Interviewer: What is the starting design, and how does it sit on its target?

The target, a VapC family toxin from an Actinomyces type II toxin-antitoxin system: MIVLDTNVISEPLRPSPDAAVVQWLDKQHPDTLFITTLTVAELRAGIAALAPGRRRTVLNERIEDTVLPAFADRILPFDSAAAHSWALIQTKARAEGRPLPVMDSLIAAIAHSRGYALATRNVKDFTEVDIKILNPWRV

The starting binder, a nanobody: QVQLVESGGGLVQAGGSLRLSCAASGFISGFNPMAWYRQAPGKEREWVAAILSRLNYKKYADSVKGRFTISRDNAKNTVYLQMNSLKPEDTAVYYCYVFGDGEYWGQGTQVTVSA

Backbone model:
């Protein structure tokens, strides 16, 4: 079971996507891939920040009508168990003088609370966290 | 850049079947939304089916549910539309579509269903 961060799920939609990431995504069993409500929030906020026009309209339609429904029941919320995991992660990060970005730490907390791996480019931010980190850019 | 080439269109009698293929060039993954659209003469282009294959997600327009099946071969980078129980109202140019950093369209393939 793997939680994808926002950068991983966005990579196929970028100009000149990284071939290793595309190949890695295509090798994963579809039932093992999850996103979080934080990733949904980041995607929606990013679209809302675009200038009005066709690009914003089309991106919004593809995300809302295809990508998000395709995940369905594999969109994990930030719940009480994740809140407990977040406290552990933040306490360890502060003790080691390594503040974590808030959104990344919330996503990692969800993955940690479920015992799931986290797919992210930001391996160094999580070297001190007790979760399995997968970097699709370095596979 | 992504290029899309459709094939498999033709003339078929009502009740018959056709299988459309869309070969994609470029870096496309099973996480890129892919779709088929169609356009009948004098009508607006309409959505037919969509797939996000690495999440086992498929969606169909109500007019084709139960008759058409979308699928993707990730190794060949090819999307298919299996069209069964064809009706004259299915007559249209069928277009392959991929969403990546923008919208990519094929040139289209003609499907003609005779009564």
């Amino acid at each position: 079971m793997i939680v994808l961060d926002t950068n991983v799920i966005s990579e196929p939609l970028r100009p000149s996507p990284d071939a290793a990431v595309v190949q890695w995504l295509d090798k994963q069993h579809p039932d093992t891939l999850f996103i979080t409500t934080l990733t949904v929030a980041e995607l929606r906020a990013g679209i809302a920040a675009l200038a009005p026009g066709r690009r914003r309209t089309v991106l919004n339609e593809r995300i809302e009508d295809t990508v998000l429904p395709a995940f369905a029941d594999r969109i994990l919320p930030f719940d009480s168990a994740a809140a407990h995991s977040w406290a552990l992660i933040q306490t360890k990060a502060r003790a080691e003088g390594r503040p974590l970005p808030v959104m990344d730490s919330l996503i990692a907390a969800i993955a940690h609370s479920r015992g799931y791996a986290l797919a992210t480019r930001n391996v160094k931010d999580f070297t001190e966290v007790d979760i399995k980190i997968l970097n699709p850019w370095r596979v | 850049q992504v290029q899309l080439v459709e094939s498999g269109g033709g003339l078929v009698q009502a009740g018959g079947s056709l299988r459309l293929s869309c070969a994609a060039s470029g870096f496309i993954s099973g996480f890129n939304p892919m779709a088929w659209y169609r356009q009948a003469p004098g009508k607006e282009r309409e959505w037919v089916a969509a797939i996000l294959s690495r999440l086992n997600y498929k969606k169909y327009a109500d007019s084709v549910k139960g008759r058409f099946t979308i699928s993707r071969d990730n190794a060949k980078n090819t999307v298919y539309l299996q069209m069964n129980s064809l009706k004259p109202e299915d007559t249209a140019v069928y277009y392959c579509y991929v969403f990546g950093d923008g919208e990519y369209w094929g040139q289209g393939t003609q499907v003609t269903v005779s009564a």

Designer: The structures and the direction of every binding change are computed, with no measurement to confirm them. Numbering is sequential along each chain, not by an antibody scheme.

The binder's CDR1 loop rests Phe31 against target Leu4, Pro12, Leu25 and Leu33. In CDR2, Leu52, Leu55 and Tyr57 cover the target from Thr66 to Phe71. In CDR3, Tyr97 and Phe99 meet target Arg62, and Glu103 forms a salt bridge with target Arg54.

Interviewer: Taking that as the parent, what about lysine in place of Gly30 and methionine in place of Leu52 in the binder?

Designer: The predicted effect is strongly negative. In the parent, Gly30's backbone hydrogen-bonds to target Asp26, and Leu52 touches target Thr66, Val67 and Ala70. The new design has no reliable pose, so its contacts cannot explain the result.

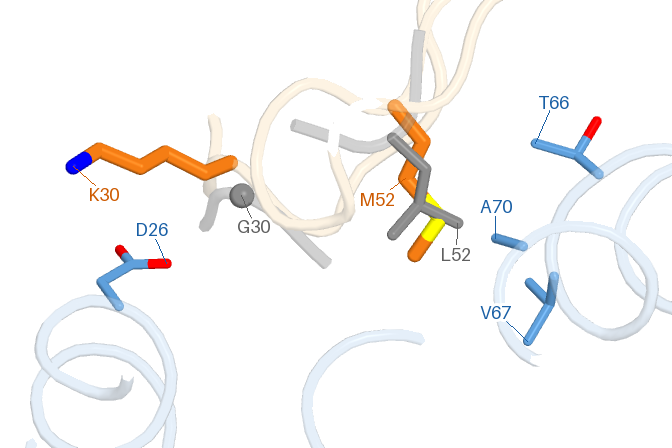
Methionine in place of Leu52 and lysine in place of Gly30, with old side chains gray, new ones orange, and target Asp26, Thr66, Val67 and Ala70 blue. Each close-up shows one of several predicted models, with close polar atoms joined by dashes; the discussion ignores those that don't recur across predictions.

Interviewer: And valine in place of Leu55, with arginine in place of Tyr97?

Designer: This is predicted to be highly deleterious, and again the placement is uncertain. Valine may fall short of target Ala70 and Phe71, which Leu55 touches, while arginine would put positive charge beside Tyr97's hydrogen-bond partner, target Arg62. Both explanations are conjecture.

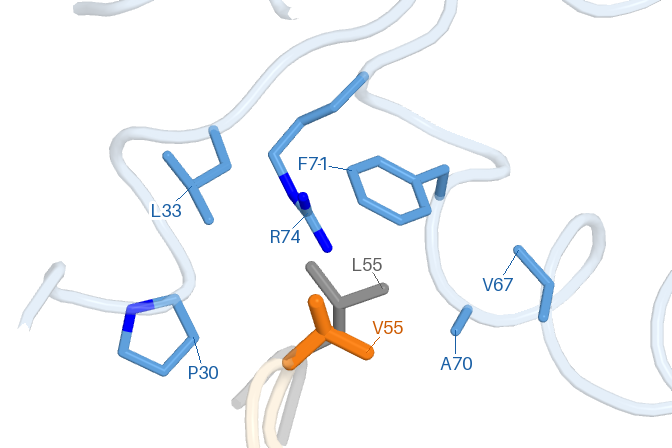
Valine in place of Leu55, with target Leu33, Ala70 and Phe71.

Interviewer: What about glycine in place of Asp101 and glutamate in place of Gly102?

Designer: The pair is predicted to be beneficial, and this design becomes the parent. Position 101 loses its contact with target Pro15 but keeps its backbone hydrogen bond to the backbone of target Leu13. Position 102 makes no lasting contact either way. Glycine may let CDR3 settle more easily, though the contacts show no clear cause.

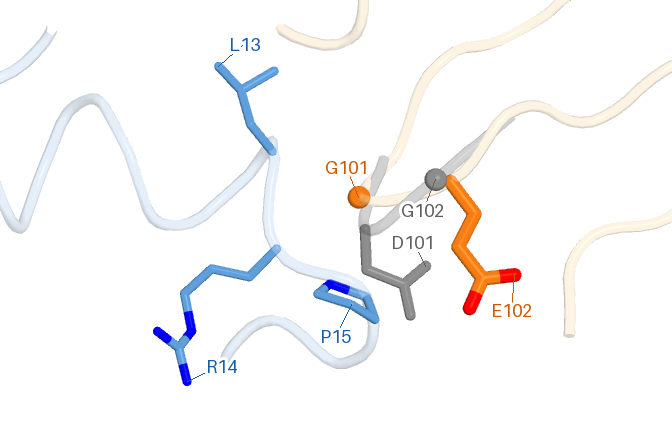
Glycine in place of Asp101 and glutamate in place of Gly102, with target Leu13, Arg14 and Pro15.

Interviewer: How about glycine in place of the binder's Arg54 and threonine in place of its Lys58?

Designer: The predicted effect is strongly positive, so these edits join the earlier pair in a new parent. Arginine lies against target Asp26 and hydrogen-bonds to its backbone, whereas glycine only grazes target Pro30. Position 58 stays off the interface. Binder Leu55 now reaches target Leu33 and binder Pro33 reaches target Arg62, although Ser29 and Leu52 give up contacts with target Val22 and Thr66, respectively. Removing bulk may let CDR2 seat better, but neither edit can take sole credit.

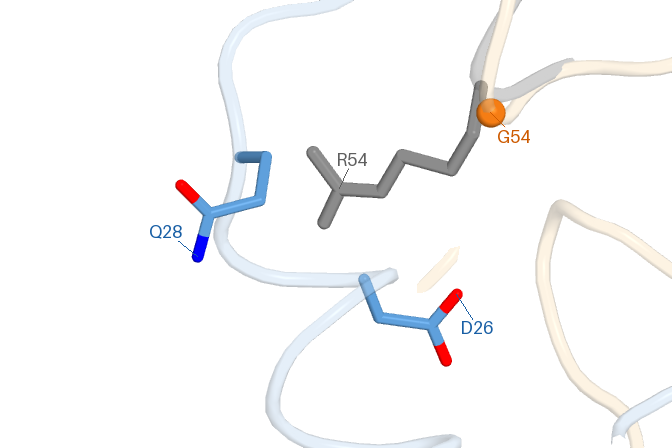
Glycine in place of binder Arg54, with target Asp26 and Gln28.

Interviewer: What happens with aspartate in place of Asn32 and tyrosine in place of Asn56?

Designer: Predicted binding suffers badly. Asn32 hydrogen-bonds to the backbone of target Pro12, which aspartate hardly contacts. Proline's backbone offers only an acceptor, and aspartate lacks asparagine's donor group, a plausible cause. Tyr56 rests on target Pro30 just as asparagine does.

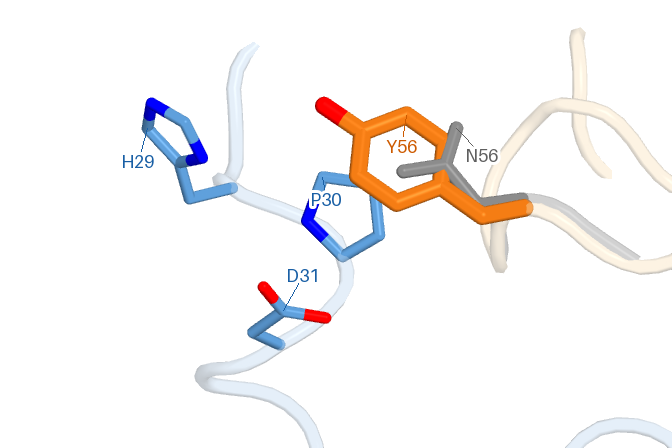
Tyrosine in place of Asn56, with target His29, Pro30 and Asp31.

Interviewer: And valine in place of Ser29, with serine in place of Ala50?

Designer: That is predicted to be deleterious. In this parent, Ser29 hydrogen-bonds to target Asp26, which valine, lacking a hydroxyl, merely brushes. Binder Phe27 also loses target Val22. Position 50 has no stable target contact, though an effect within the nanobody is possible.

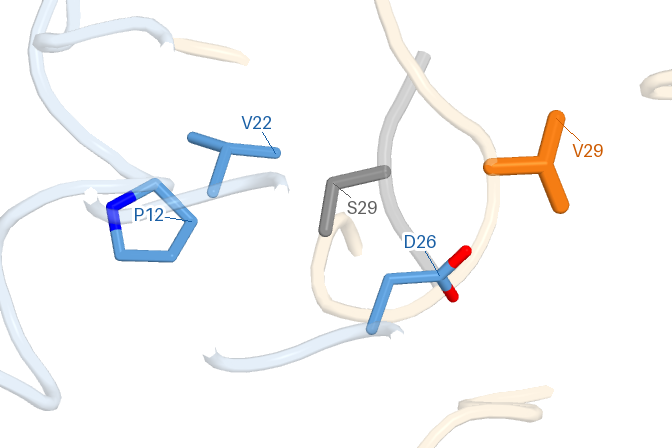
Valine in place of Ser29, with target Pro12, Val22 and Asp26.

Interviewer: What about aspartate in place of Gly30 and glutamate in place of Phe99?

Designer: The predicted effect is negative. Asp30 keeps the backbone bond to target Asp26 but brings like charges together. Phe99 spans target Leu13, Val58, Leu59 and Arg62; glutamate drops Leu13 and Val58 and forms a salt bridge with target Arg55. That bridge apparently cannot offset the repulsion and lost nonpolar contact.

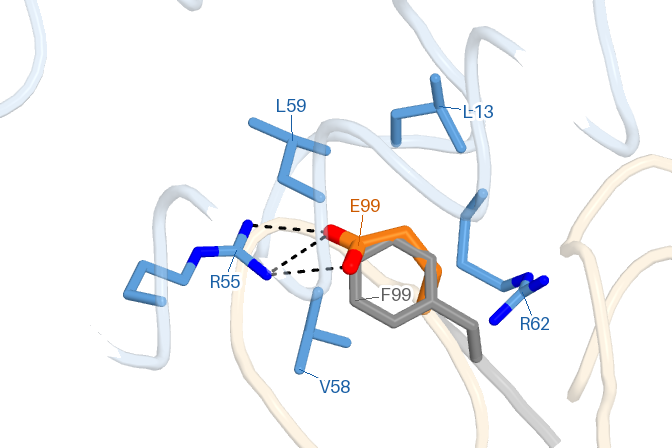
Glutamate in place of Phe99, with target Leu13, Arg55, Val58, Leu59 and Arg62.

Interviewer: How do tryptophan in place of Tyr97 and leucine in place of Gly101 fare?

Designer: They are predicted to be strongly deleterious. Tryptophan lies against target Val58, Leu59 and Arg62 but lacks tyrosine's hydrogen bond to Arg62. Leu101 loses the backbone bond to target Leu13 that both aspartate and glycine make. The added bulk may displace CDR3.

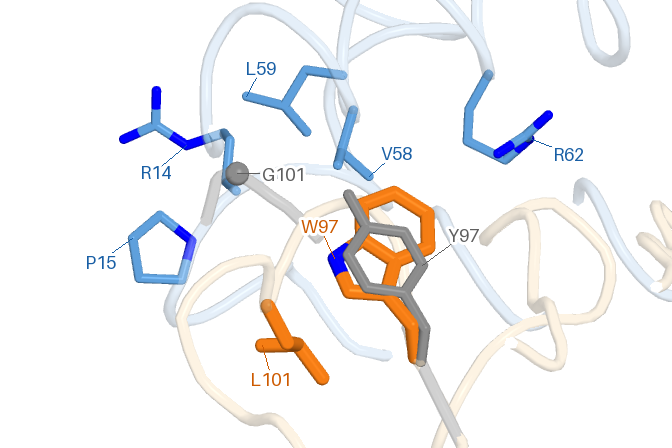
Tryptophan in place of Tyr97 and leucine in place of Gly101, with the old binder overlaid on the new pose near target Pro15, Val58 and Arg62.

Interviewer: And tryptophan in place of Leu55, with methionine in place of Phe99?

Designer: The predicted effect is large and negative. Tryptophan keeps leucine's partners, target Leu33, Ala70 and Phe71, while methionine trades target Val58 for Ile63. CDR1 loosens, with Ser29 losing its bond to target Asp26 and Phe31 losing target Ile9. Staying hydrophobic seems insufficient when the shapes change.

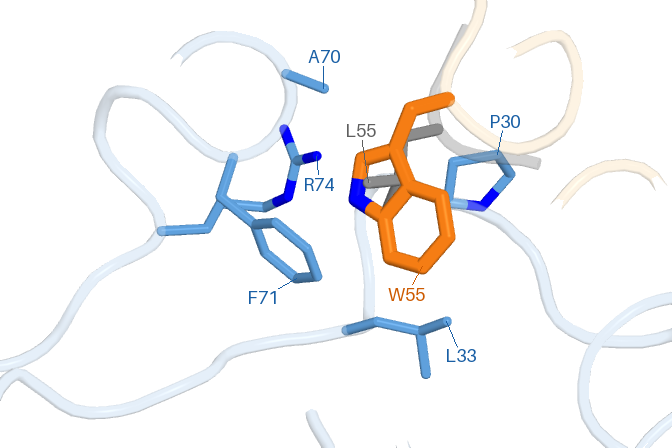
Tryptophan in place of Leu55, with target Leu33, Ala70 and Phe71.

Interviewer: What about asparagine in place of Ser53 and glutamate in place of Leu55?

Designer: This design is predicted to bind much more weakly. Position 53 only skims target Pro30 either way. Glu55 gains a salt bridge with target Arg74 but leaves target Leu33, and Ser29's hydrogen bond disappears. A charge beside target Ala70 and Phe71 may be costly, since it must shed water to sit there.

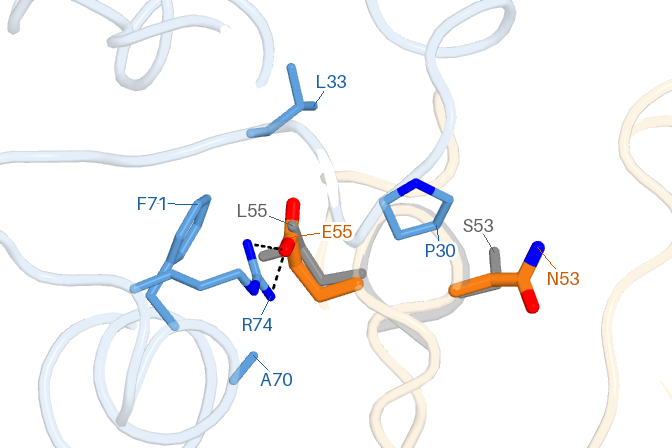
Glutamate in place of Leu55 and asparagine in place of Ser53, with target Pro30, Leu33, Phe71 and Arg74.

Interviewer: And glycine in place of Leu55, with leucine in place of Phe99?

Designer: Together they are predicted to be deleterious. Gly55 makes a backbone hydrogen bond to target Arg74 but gives up all of leucine's nonpolar contacts. Leu99 no longer reaches target Leu59. Both patches probably end up underfilled.

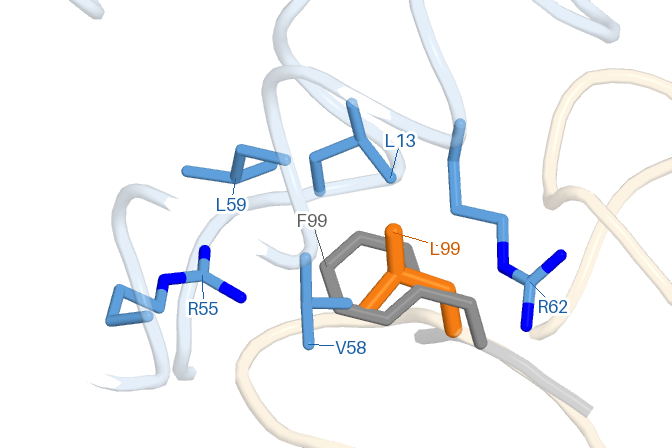
Leucine in place of Phe99, with target Leu13, Val58, Leu59 and Arg62.

Interviewer: What comes of histidine in place of Ser29 and tyrosine in place of Phe31?

Designer: A strongly negative predicted effect. His29 touches target Val22 instead of bonding to Asp26. Tyr31 hydrogen-bonds to the backbone of target Leu25 but loses target Ile9 and Leu33. Satisfying its hydroxyl may draw the ring out of its hydrophobic seat.

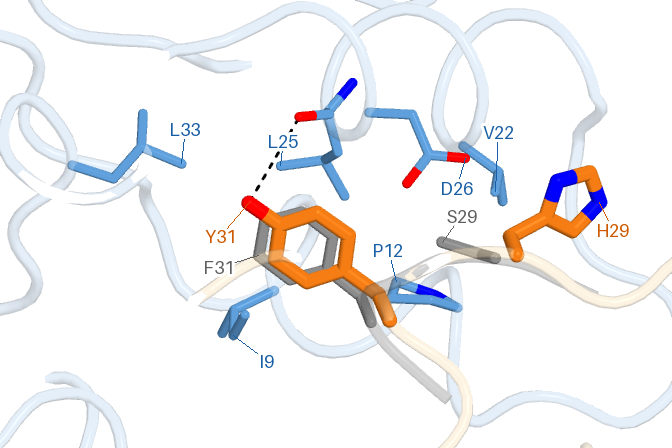
Tyrosine in place of Phe31 and histidine in place of Ser29, with target Ile9, Leu25, Asp26 and Leu33.

Interviewer: How about asparagine in place of Ser29 and phenylalanine in place of Gly54?

Designer: The combination is predicted to be highly deleterious. Asn29 rests on target Val22, and both it and Gly30 lose their bonds to target Asp26. Phe54 reaches target Leu33, while binder Leu55 loses that contact, suggesting that the ring crowds its neighbor.

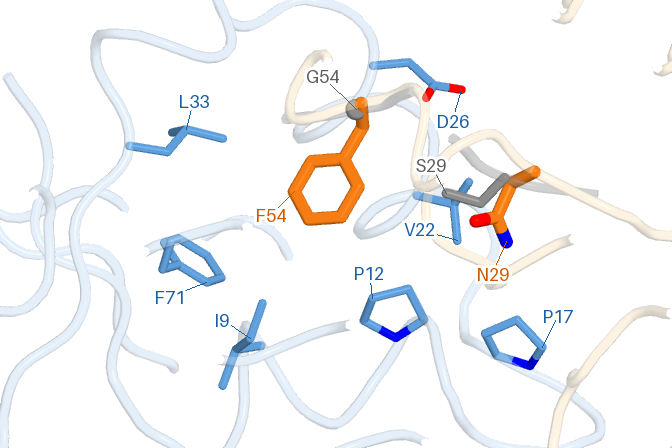
Phenylalanine in place of Gly54 and asparagine in place of Ser29, with target Val22, Asp26 and Leu33.

Interviewer: And isoleucine in place of Asn56, with methionine in place of Glu103?

Designer: Predicted binding falls sharply. Ile56 retains the contact with target Pro30. Methionine touches target Arg55 and Val58 but cannot reproduce glutamate's salt bridge to target Arg54. That loss is a likely contributor, though the edit at 56 may matter too.

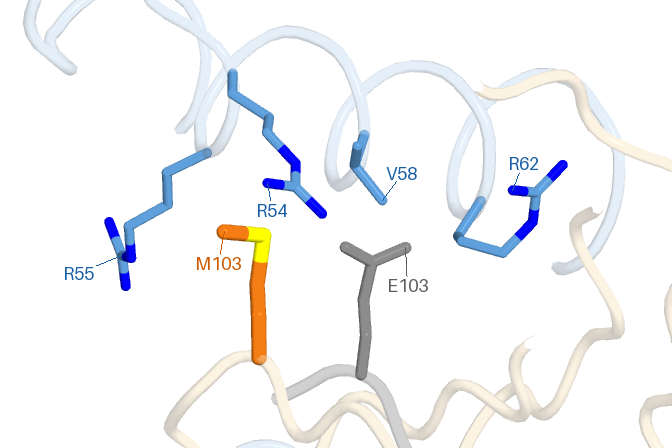
Methionine in place of Glu103, with target Arg54, Arg55 and Val58.

Interviewer: What about methionine in place of Phe31 and phenylalanine in place of Leu55?

Designer: Here the predicted effect is heavily negative. Met31 loses target Ile9 and Leu33 and touches Asp26, while Phe55 picks up target Ile9 and leaves Ala70. Ser29 and Gly30 stop bonding to target Asp26. Moving the ring from CDR1 to CDR2 apparently fails to preserve the fit.

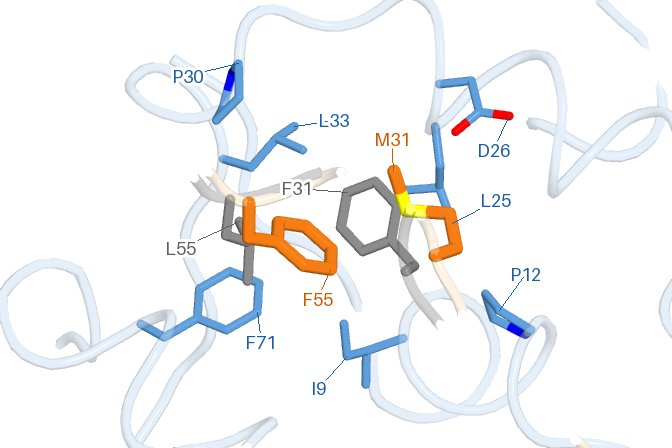
Phenylalanine in place of Leu55 and methionine in place of Phe31, with target Ile9, Asp26, Leu33 and Phe71.

Interviewer: And threonine in place of Ser29, with leucine in place of Tyr57?

Designer: This is predicted to be deleterious. Threonine touches target Val22 and Asp26 but, despite its hydroxyl, misses serine's hydrogen bond, perhaps because branching changes the geometry. Leu57 keeps target Pro69 and Ala70 but loses Thr66, which the longer tyrosine reaches.

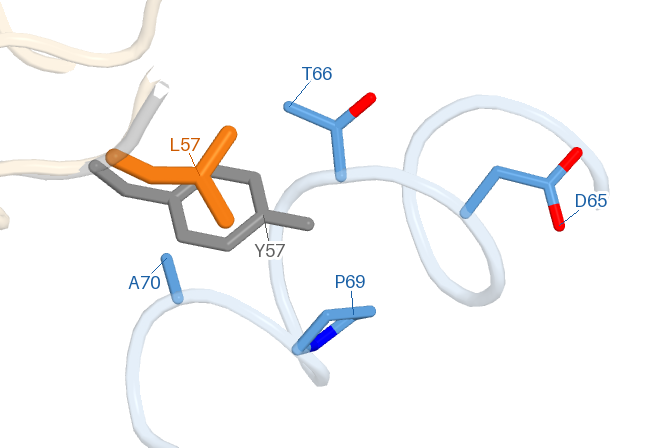
Leucine in place of Tyr57, with target Thr66, Pro69 and Ala70.

Interviewer: What about tyrosine in place of Phe27 and arginine in place of Gly30?

Designer: The pair is predicted to be neutral, and the parent stays. Tyr27 keeps target Val22 and adds a hydrogen bond to target Asp26. Arg30 retains the backbone bond and adds bonds to the backbones of target Asp26 and Gln28. These may merely replace bonds to water. Position 30 evidently can hold a long, positive side chain, so that alone is unlikely to explain the lysine design.

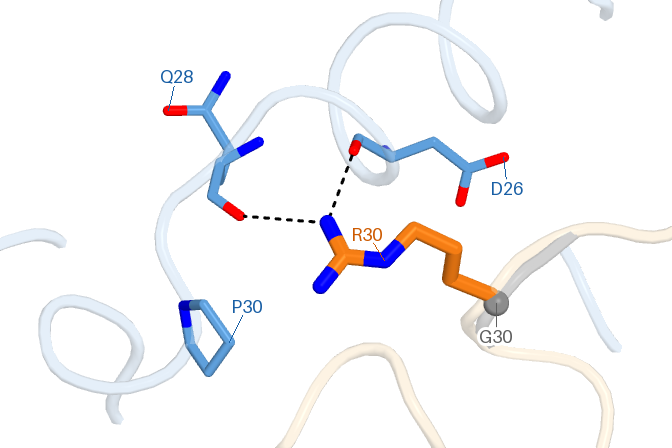
Arginine in place of Gly30, with target Asp26, Gln28 and Pro30.

Interviewer: And proline in place of both Gly54 and Tyr97?

Designer: The predicted effect is negative. Pro54, like glycine, scarcely meets target Pro30. Pro97 has a backbone hydrogen bond to target Arg62 but lacks tyrosine's side-chain contact, and binder Leu55 loses target Leu33. Proline's rigidity may reshape either loop.

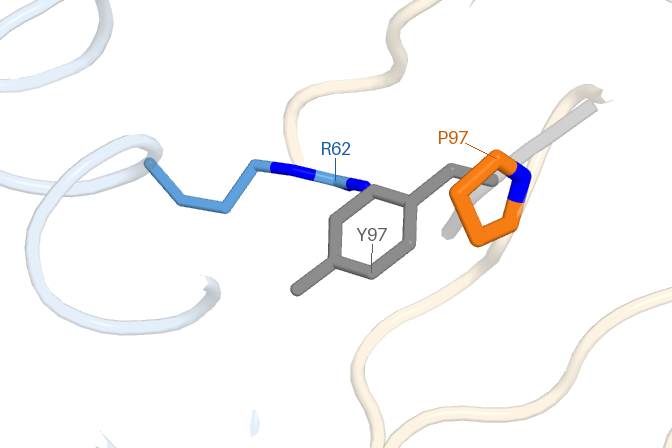
Proline in place of Tyr97, with the old binder overlaid on the new pose beside target Arg62.

Interviewer: Which design is best overall?

Designer: The one with glycine in place of Arg54, threonine in place of Lys58, glycine in place of Asp101 and glutamate in place of Gly102. It is predicted to bind far better than the start, with a confidently modelled interface.

Its sequence: QVQLVESGGGLVQAGGSLRLSCAASGFISGFNPMAWYRQAPGKEREWVAAILSGLNYTKYADSVKGRFTISRDNAKNTVYLQMNSLKPEDTAVYYCYVFGGEEYWGQGTQVTVSA

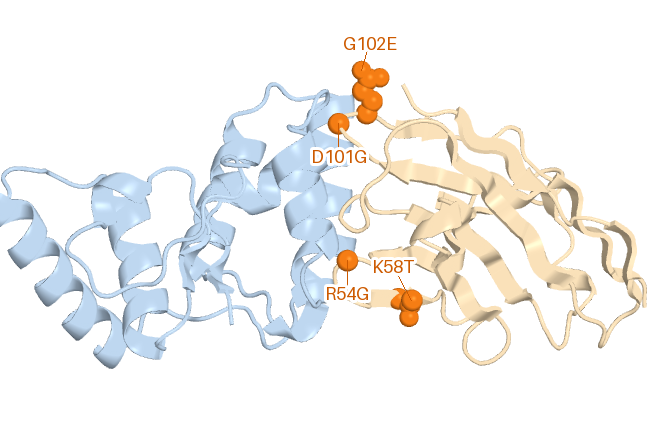
The whole final complex, with the target pale blue, the binder pale orange and side chains that differ from the start as orange spheres.

Interviewer: What does this target want from a binder?

Designer: The predictions favor closely fitted nonpolar side chains: Phe31 against target Ile9, Pro12, Leu25 and Leu33; Leu55 against target Leu33, Ala70 and Phe71; and Phe99 against target Leu13, Val58 and Leu59. Leu52 and Tyr57 extend that surface around target Ala70.

They also favor specific polar links: Ser29 and Gly30's backbone to target Asp26, Asn32 to target Pro12's backbone, Tyr97 to target Arg62, and Glu103 to target Arg54. Glycine suits binder positions 54 and 101, the latter bonding through its backbone to target Leu13.

They disfavor bulk at 54, an acid beside target Asp26, and reshaping or charging the nonpolar anchors, even for a new salt bridge. Because every edit comes paired with another, these preferences for individual positions remain inferences.